The starting design is a nanobody modelled against a winged helix-turn-helix domain-containing protein from Pseudonocardia. Its CDR2 lies across two target helices, while CDR3 reaches the loops that follow them. All structures and outcomes here come from computer prediction, and real binding could differ.

Target: MGESGEQRRALTELLAIVGTSKAGDRLPAERRLAEQLGVSRSAVRHALRELSRHELIATRRQAGSFVTAPGPAAVPGAVTSRA

Starting nanobody: QVQLQESGGGLVQAGGSLRLSCAGSGRTDGIILLAWFRQAPGKEREFVSSIAVVFNIPVYRDSVKGRFTIARDNAANAVYLQMNSLKPEDTAVYYCAARVRGEGGYYWGQGTQVTVSS

Modelled complex:
């Protein structure tokens, strides 16, 4: 599998995680993602950068990557789940 | 902000097909992800499929891969879910959902019932 194919696979799998996660959820660490997906850490890093660039995740230095969440001023208790 | 309206649900025999549609209205220019979820009675809502607008990359849960196809129509602000080879375990209320740039949660449609009889 070429580098661009690994990048596309990493992007696809991260989009699956984002789609199934709640706002603000932490993504697995870069190394763990690379191991789980069988791709290079460079491919994972590229995919994370692309997702961040398009605001599907937010990356905080030394804290990791997270599914995008409302800012601190967002209305508390606004959740997507309803009974 | 964003309003989503599903259509196309109904009753179908196992092995049959249905096509769900979701029309978006309101401030749709900020939508970055469109998704389908489903919820069967007594179960938690579960992810079915999504498509990221910028990348145009479809994602599917494993149990529907190869049977369901998500597609987006840019001009119509719409997303579709083509469901083939339907099984009784696909019976659920199907929800269209959208994520908007800079917002964390999903906007949800009202849901459309899909019932697959054996």
């Amino acid at each position: 599998m070429g580098e661009s194919g690994e990048q596309r696979r990493a992007l696809t799998e991260l989009l699956a995680i984002v789609g199934t996660s709640k706002a603000g959820d932490r993504l697995p660490a870069e190394r763990r993602l690379a191991e789980q997906l069988g791709v290079s850490r460079s491919a994972v890093r590229h995919a994370l950068r692309e997702l961040s660039r398009h605001e599907l995740i937010a990356t905080r230095r030394q804290a990791g990557s997270f599914v995008t969440a409302p800012g601190p001023a967002a209305v508390p208790g606004a959740v997507t789940s309803r009974a | 902000q964003v309003q989503l309206q599903e259509s196309g649900g109904g009753l179908v025999q196992a092995g049959g097909s249905l096509r769900l549609s979701c029309a978006g209205s309101g401030r749709t220019d900020g939508i970055i992800l469109l998704a389908w979820f489903r919820q069967a009675p007594g179960k938690e809502r579960e992810f079915v499929s999504s498509i990221a607008v910028v990348f145009n990359i479809p994602v599917y849960r494993d149990s529907v891969k190869g049977r369901f196809t998500i597609a987006r129509d840019n001009a119509a602000n719409a997303v579709y879910l083509q469901m083939n080879s339907l099984k009784p375990e696909d019976t659920a209320v199907y929800y269209c959902a959208a994520r908007v740039r800079g917002e964390g949660g999903y906007y949800w449609g009202q849901g459309t019932q899909v019932t697959v009889s054996s």

Residues are numbered sequentially along each chain, not by an antibody scheme. In CDR2, A52, V54, F55, I57 and V59 cover a largely nonpolar target surface formed by L11, T12, L15, A16, E50 and H54. CDR1's I32 rests on target L56, and framework F47 on target G19 and T20. In CDR3, R99 and Y106 hydrogen-bond to the target backbone at S21 and G19, while R101 and G102 meet target E55. Each mutant is built on the current lead, initially this design, and compared with it.

G105->D comes out far ahead in the prediction and becomes the current lead. This CDR3 position only grazes target A23 before and after, so the contacts do not explain the gain. Replacing a flexible glycine may help settle the loop.

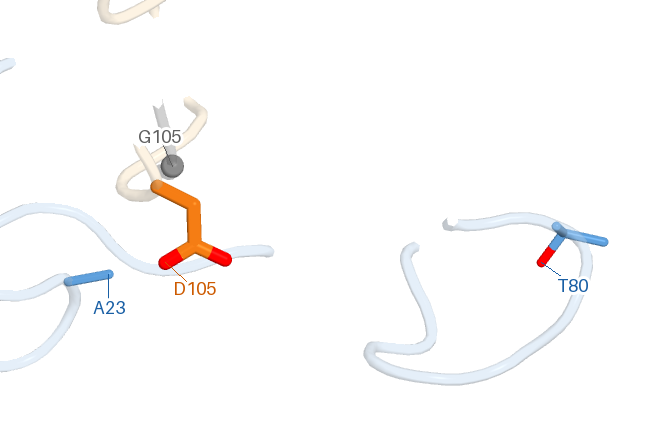
G105->D near target A23 and T80, with the old side chain in gray, the new one in orange and target residues in blue. Dashes in these pictures mark polar contacts in a single prediction; only those that persist from model to model count as bonds in the text.

L33->V + G102->P falls far behind, and no reliable pose is found. In the lead, L33 of CDR1 brushes target G19 and L56, and G102 lies beside target E55. Proline restricts the backbone and removes its NH, which could disrupt CDR3, though the shorter valine may contribute.

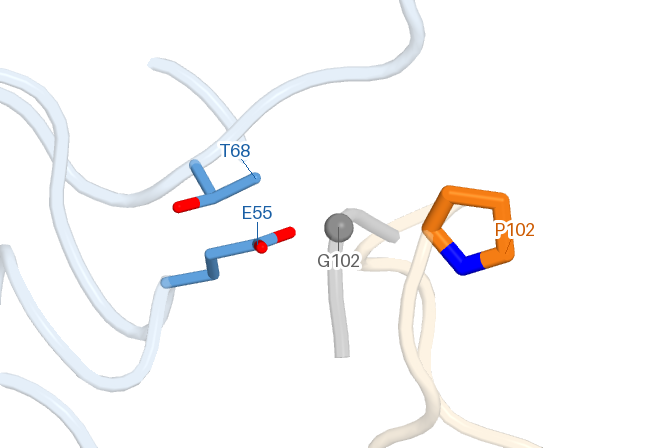
G102->P beside target E55 and T68, with the mutant superimposed on the lead's pose.

With A52->F, the mutant comes out far behind. The ring keeps alanine's contact with target L15 and reaches target L56, but the nanobody shifts: F47 leaves target G19 and T20, and V59 leaves target L15. New contacts with target P72 and V75 do not compensate. This site seems to have room only for a small side chain.

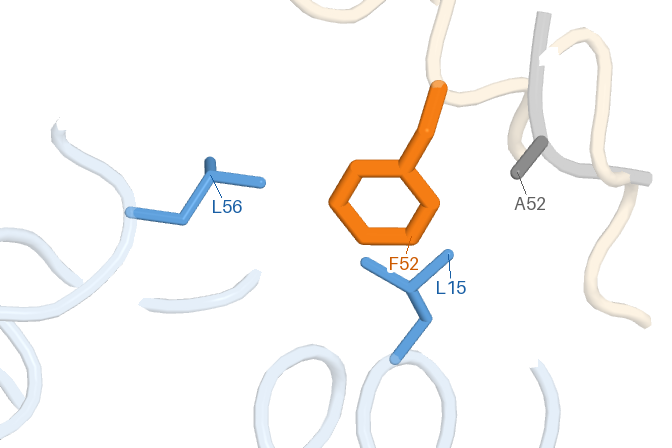
A52->F with target L15 and L56.

I32->N + E103->L comes out ahead, and both mutations enter the current lead. N32 still rests on target L56, and its amide allows a hydrogen bond to the backbone of target H54 that isoleucine's side chain cannot make. L103 packs against target G71, where glutamate only skimmed target T68, and R101 gains a salt bridge to target E55. Either mutation could be responsible.

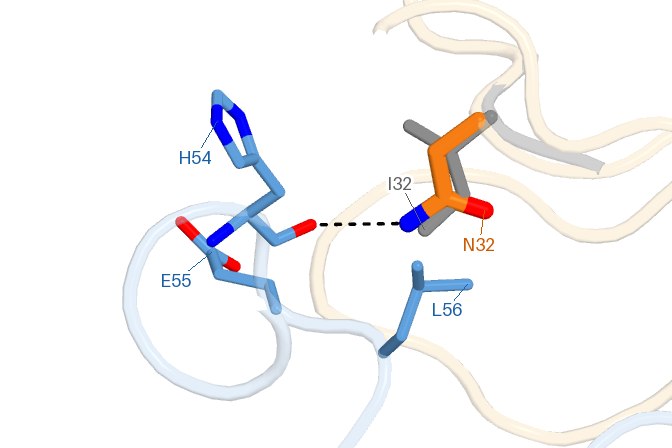
I32->N with target H54, E55 and L56.

A52->S + R99->K finishes level in the prediction, so the lead stays. Serine sits on target L15 as alanine did. Arginine bonded to the target backbone at both V18 and S21, whereas lysine holds only V18. Elsewhere, small packing gains accompany the loss of L103's contact with target G71.

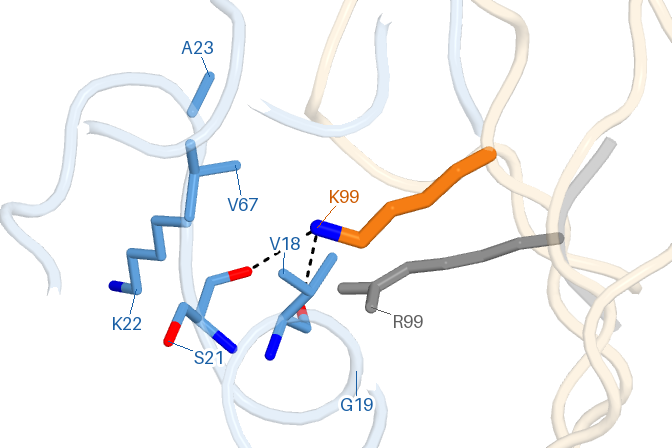
R99->K among target V18, G19, S21 and A23.

The prediction puts N32->L + G104->F + D105->Q far behind. L32 packs on target E55 and L56 but gives up the bond to target H54. F104 leans on target A69, replacing glycine's backbone-to-backbone bond there. Q105 loses the hold that aspartate has in this lead, on target P70 and the G71 backbone. Trading several hydrogen bonds for nonpolar contact probably costs more than it returns.

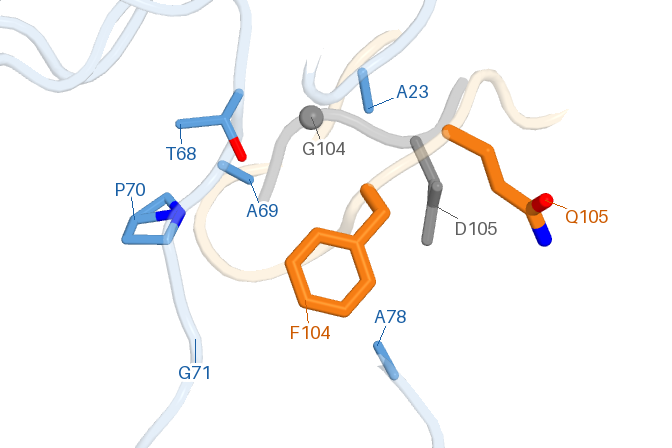
G104->F + D105->Q near target A69, P70 and G71.

A52->S + L103->S comes out behind. S52 again preserves the contact with target L15, but S103 loses leucine's packing on target G71 and merely brushes target T68 and P70. Position 103 is the likelier cause, although this pair does not isolate it.

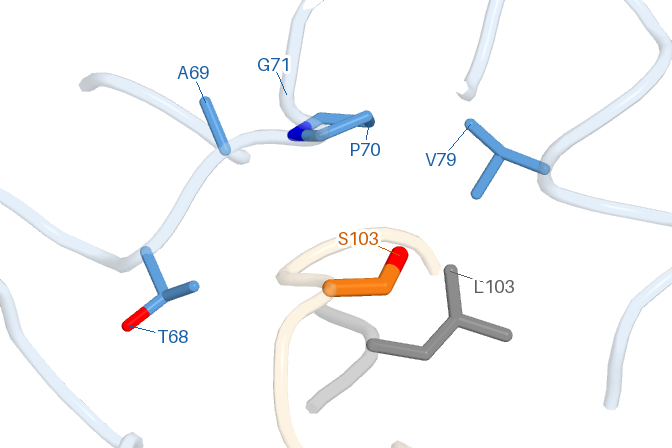
L103->S near target T68, P70 and G71.

L103->T alone also lands behind. Like serine, threonine leaves target G71 and makes only glancing contact with target T68 and P70. A short hydroxyl-bearing side chain appears to offer nothing in place of the lost packing.

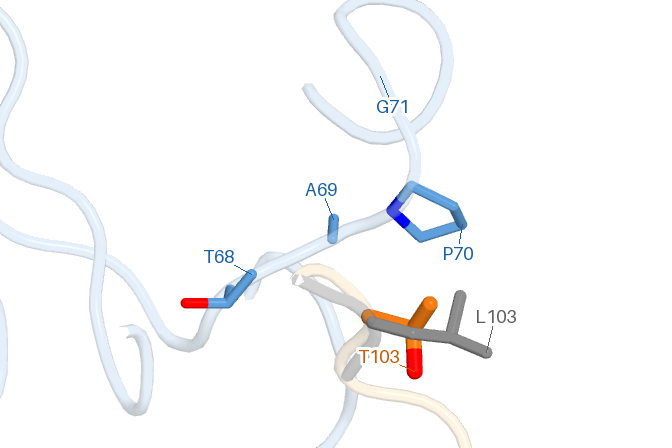
L103->T with target T68, A69, P70 and G71.

R99->S leaves the mutant far behind, without a dependable pose. Arginine's long, positively charged side chain donates hydrogen bonds to the target backbone at V18 and S21, where a helix ends and exposes carbonyl groups. Serine is presumably too short to reach them.

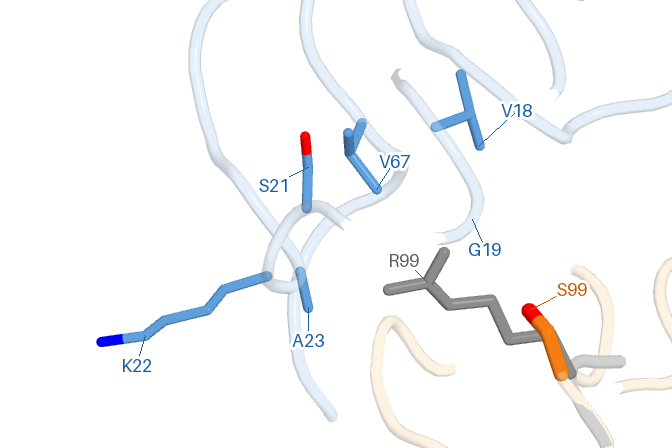
R99->S near target V18 and S21, with the mutant placed on the lead's pose.

For P58->S + Y106->M, the prediction is far behind the lead. CDR2's P58 only grazed target T12, and serine makes no lasting contact. Methionine lacks tyrosine's hydroxyl, loses the bond to the backbone of target G19 and just brushes target P70. R101's salt bridge and L103's packing also disappear. The lost tyrosine bond is a plausible cause, but removing proline may loosen CDR2 too.

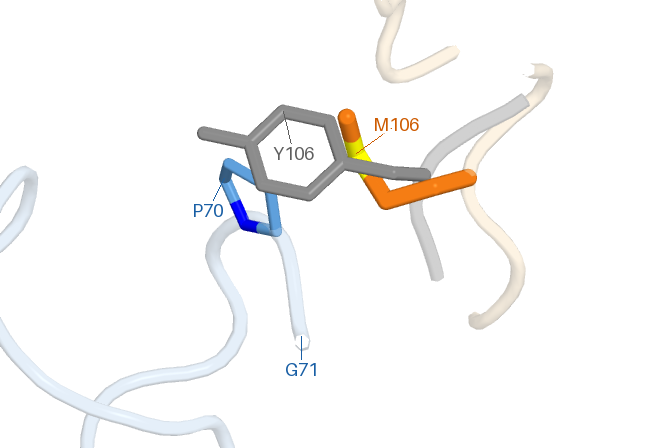
Y106->M near target P70 and G71, with the lead superimposed on the mutant's pose.

G102->L + G104->N comes out far behind. L102 bonds to the backbone of target E55 and adds packing on the target's E55, I57, A58 and T68. However, N104 loses the backbone bond to target A69, and R101's salt bridge and L103's packing go as well. The glycines may permit a loop shape that matters more than the added contact.

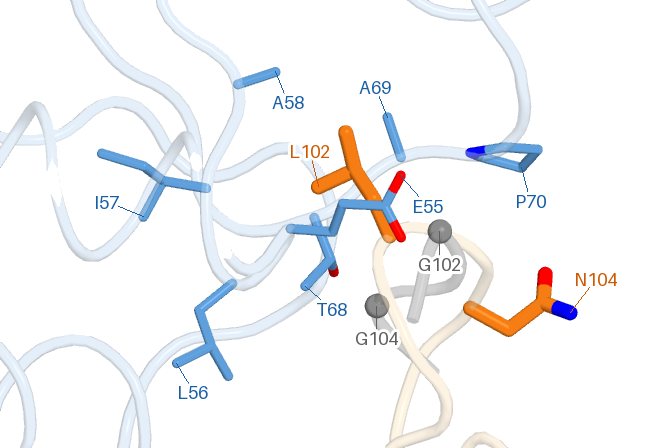
G102->L + G104->N near target E55, I57, A58, T68 and A69.

A52->E + G104->Y drops far behind and yields no trustworthy pose. Glutamate would put a larger, charged group against nonpolar target L15, and tyrosine replaces the glycine bonded to target A69. Either could upset the fit.

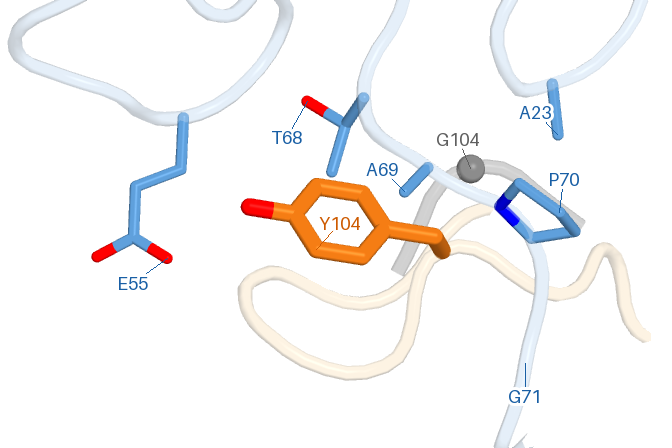
G104->Y near target A69 and P70, with the mutant overlaid on the lead's pose.

R99->V + G102->H ends up far behind, and the nanobody cannot be placed reliably. Valine's side chain cannot make arginine's bonds to target V18 and S21, and histidine adds bulk where glycine's backbone meets target E55. The result agrees with R99->S, though two changes are involved.

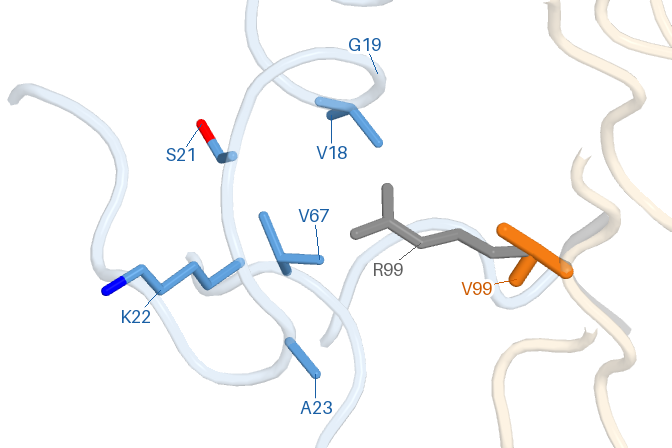
R99->V near target V18 and S21, with the mutant set on the lead's pose.

A52->S + R99->K + L103->E comes out ahead in the prediction and becomes the current lead. S52 stays on target L15, and K99 now bonds to the target backbone at both V18 and S21 while packing on V18. E103, the original residue, gives up target G71 and only skims the nearby loops. D105 gains packing and a backbone hydrogen bond at target A23, and G102 now pairs backbone to backbone with target E55. Since the first two mutations together were neutral, glutamate makes the difference in this background, perhaps by letting CDR3 settle differently.

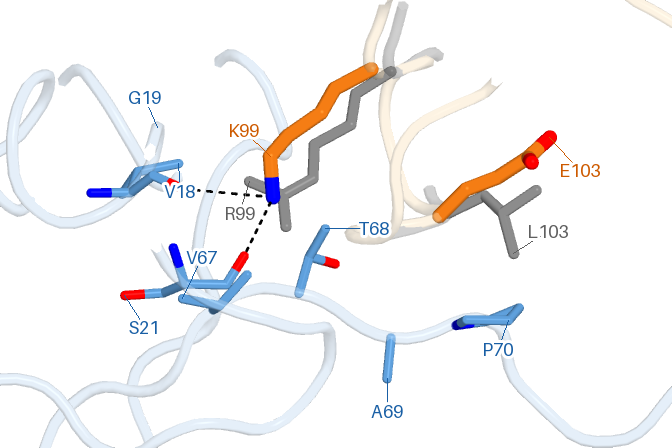
R99->K + L103->E near target V18, S21, T68 and P70.

I57->F + R101->K comes out far behind. F57 retains target L11, T12 and L15 and reaches target R8, but the pose shifts, taking F55 off target L51 and costing K99 its bond to target S21. K101 still touches target E55 but loses the salt bridge. Both the bulkier ring and the lost charge pairing may count.

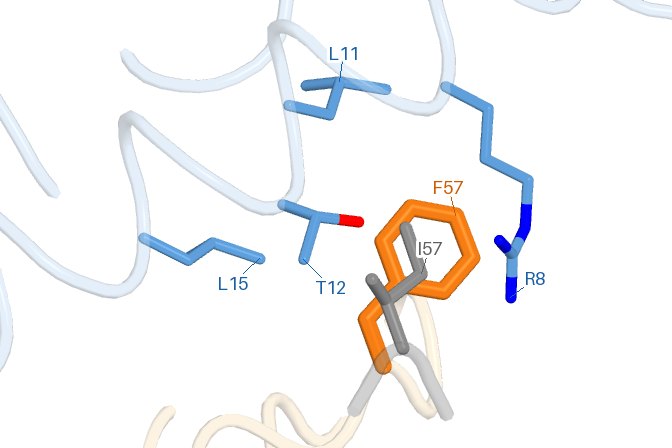
I57->F against target R8, L11, T12 and L15.

With L33->W + G102->L + E103->F, the design falls far behind and has no credible pose. L33 lay just within reach of target L15, V18, G19 and L56, while G102 paired with the backbone of target E55 and E103 skimmed the nearby loops. Three larger side chains may crowd the interface, but their effects cannot be separated.

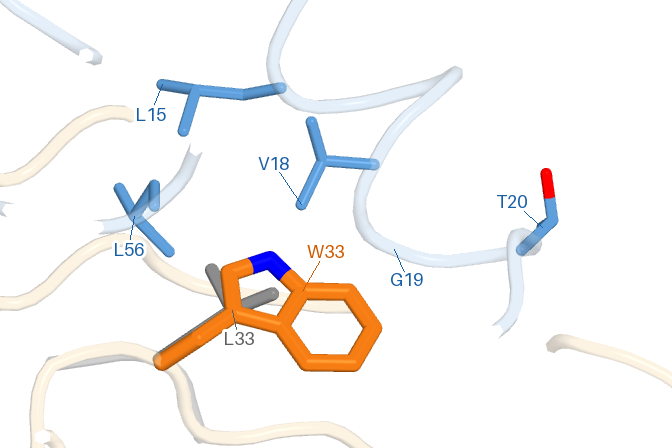
L33->W near target L15, V18, G19 and L56, with the mutant overlaid on the lead's pose.

V59->F + D105->W also comes out far behind, with no convincing placement. Valine packed on target L15 and A16, and aspartate bonded to the backbone of target A23. The large rings may fit neither site, and the aspartate's carboxylate is lost.

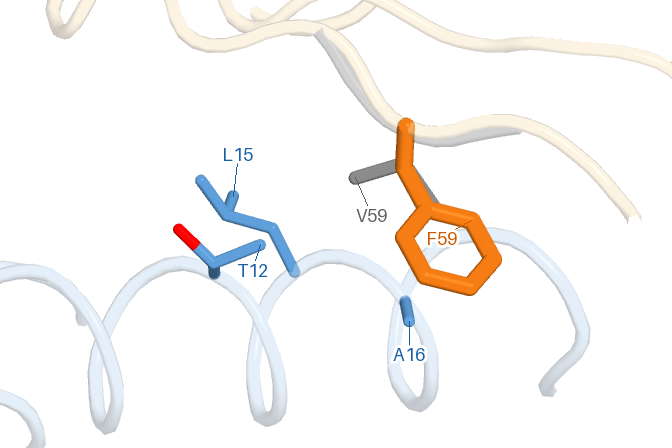
V59->F near target T12, L15 and A16, with the mutant placed on the lead's pose.

The prediction places L33->F + E103->G far behind. F33 turns leucine's light touches into packing on target L15, V18, G19 and L56, and G103 forms backbone bonds with target A23 and T68. Meanwhile N32 loses its bond to target H54, V59 leaves target L15, and K99 stops packing on target V18. The new contacts seem to displace more useful ones.

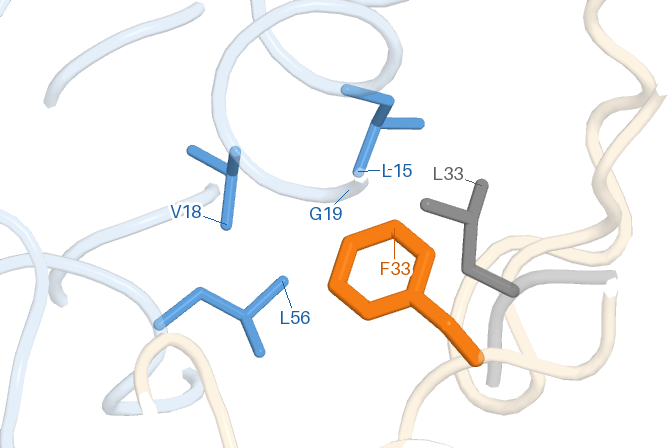
L33->F against target L15, V18, G19 and L56.

The best design overall carries I32->N + A52->S + R99->K + G105->D. It comes out far ahead of the start, with a confidently predicted interface.

Final nanobody: QVQLQESGGGLVQAGGSLRLSCAGSGRTDGINLLAWFRQAPGKEREFVSSISVVFNIPVYRDSVKGRFTIARDNAANAVYLQMNSLKPEDTAVYYCAAKVRGEGDYYWGQGTQVTVSS

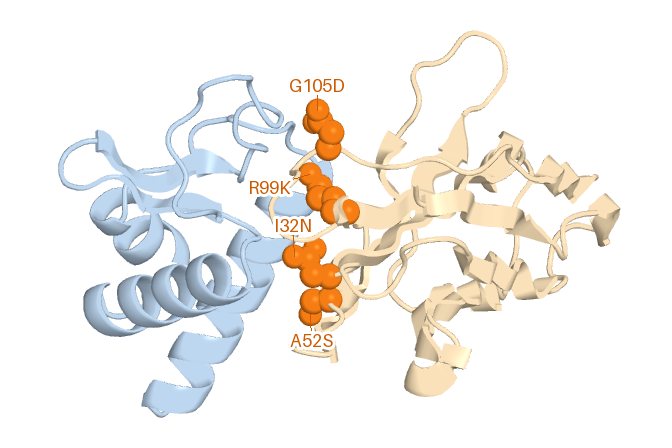
The whole final complex, with the target in pale blue, the nanobody in pale orange and side chains that differ from the start as orange spheres.

Against this target, the predictions favor a nonpolar CDR2 surface bordered by hydrogen bonds to the target backbone. V54, F55, I57 and V59 cover the helical patch around target L11, L15 and H54, with F47 on target T20 and a small alanine or serine at binder position 52. The border calls for asparagine at 32 to reach target H54, a long positive side chain at 99 for target V18 and S21, aspartate at 105 by target A23, and tyrosine at 106 for target G19. R101 supplies the salt bridge to target E55. Binder position 103 depends on context, with glutamate favored alongside S52 and K99.

The predictions disfavor a ring at binder position 52, a short side chain at 99, and serine or threonine at 103. Replacing G102 or G104, or adding aromatic bulk at 33, 57 or 59, also fares poorly, although those changes appear only in combinations. Extra contact tends not to pay when it shifts the pose or breaks existing hydrogen bonds.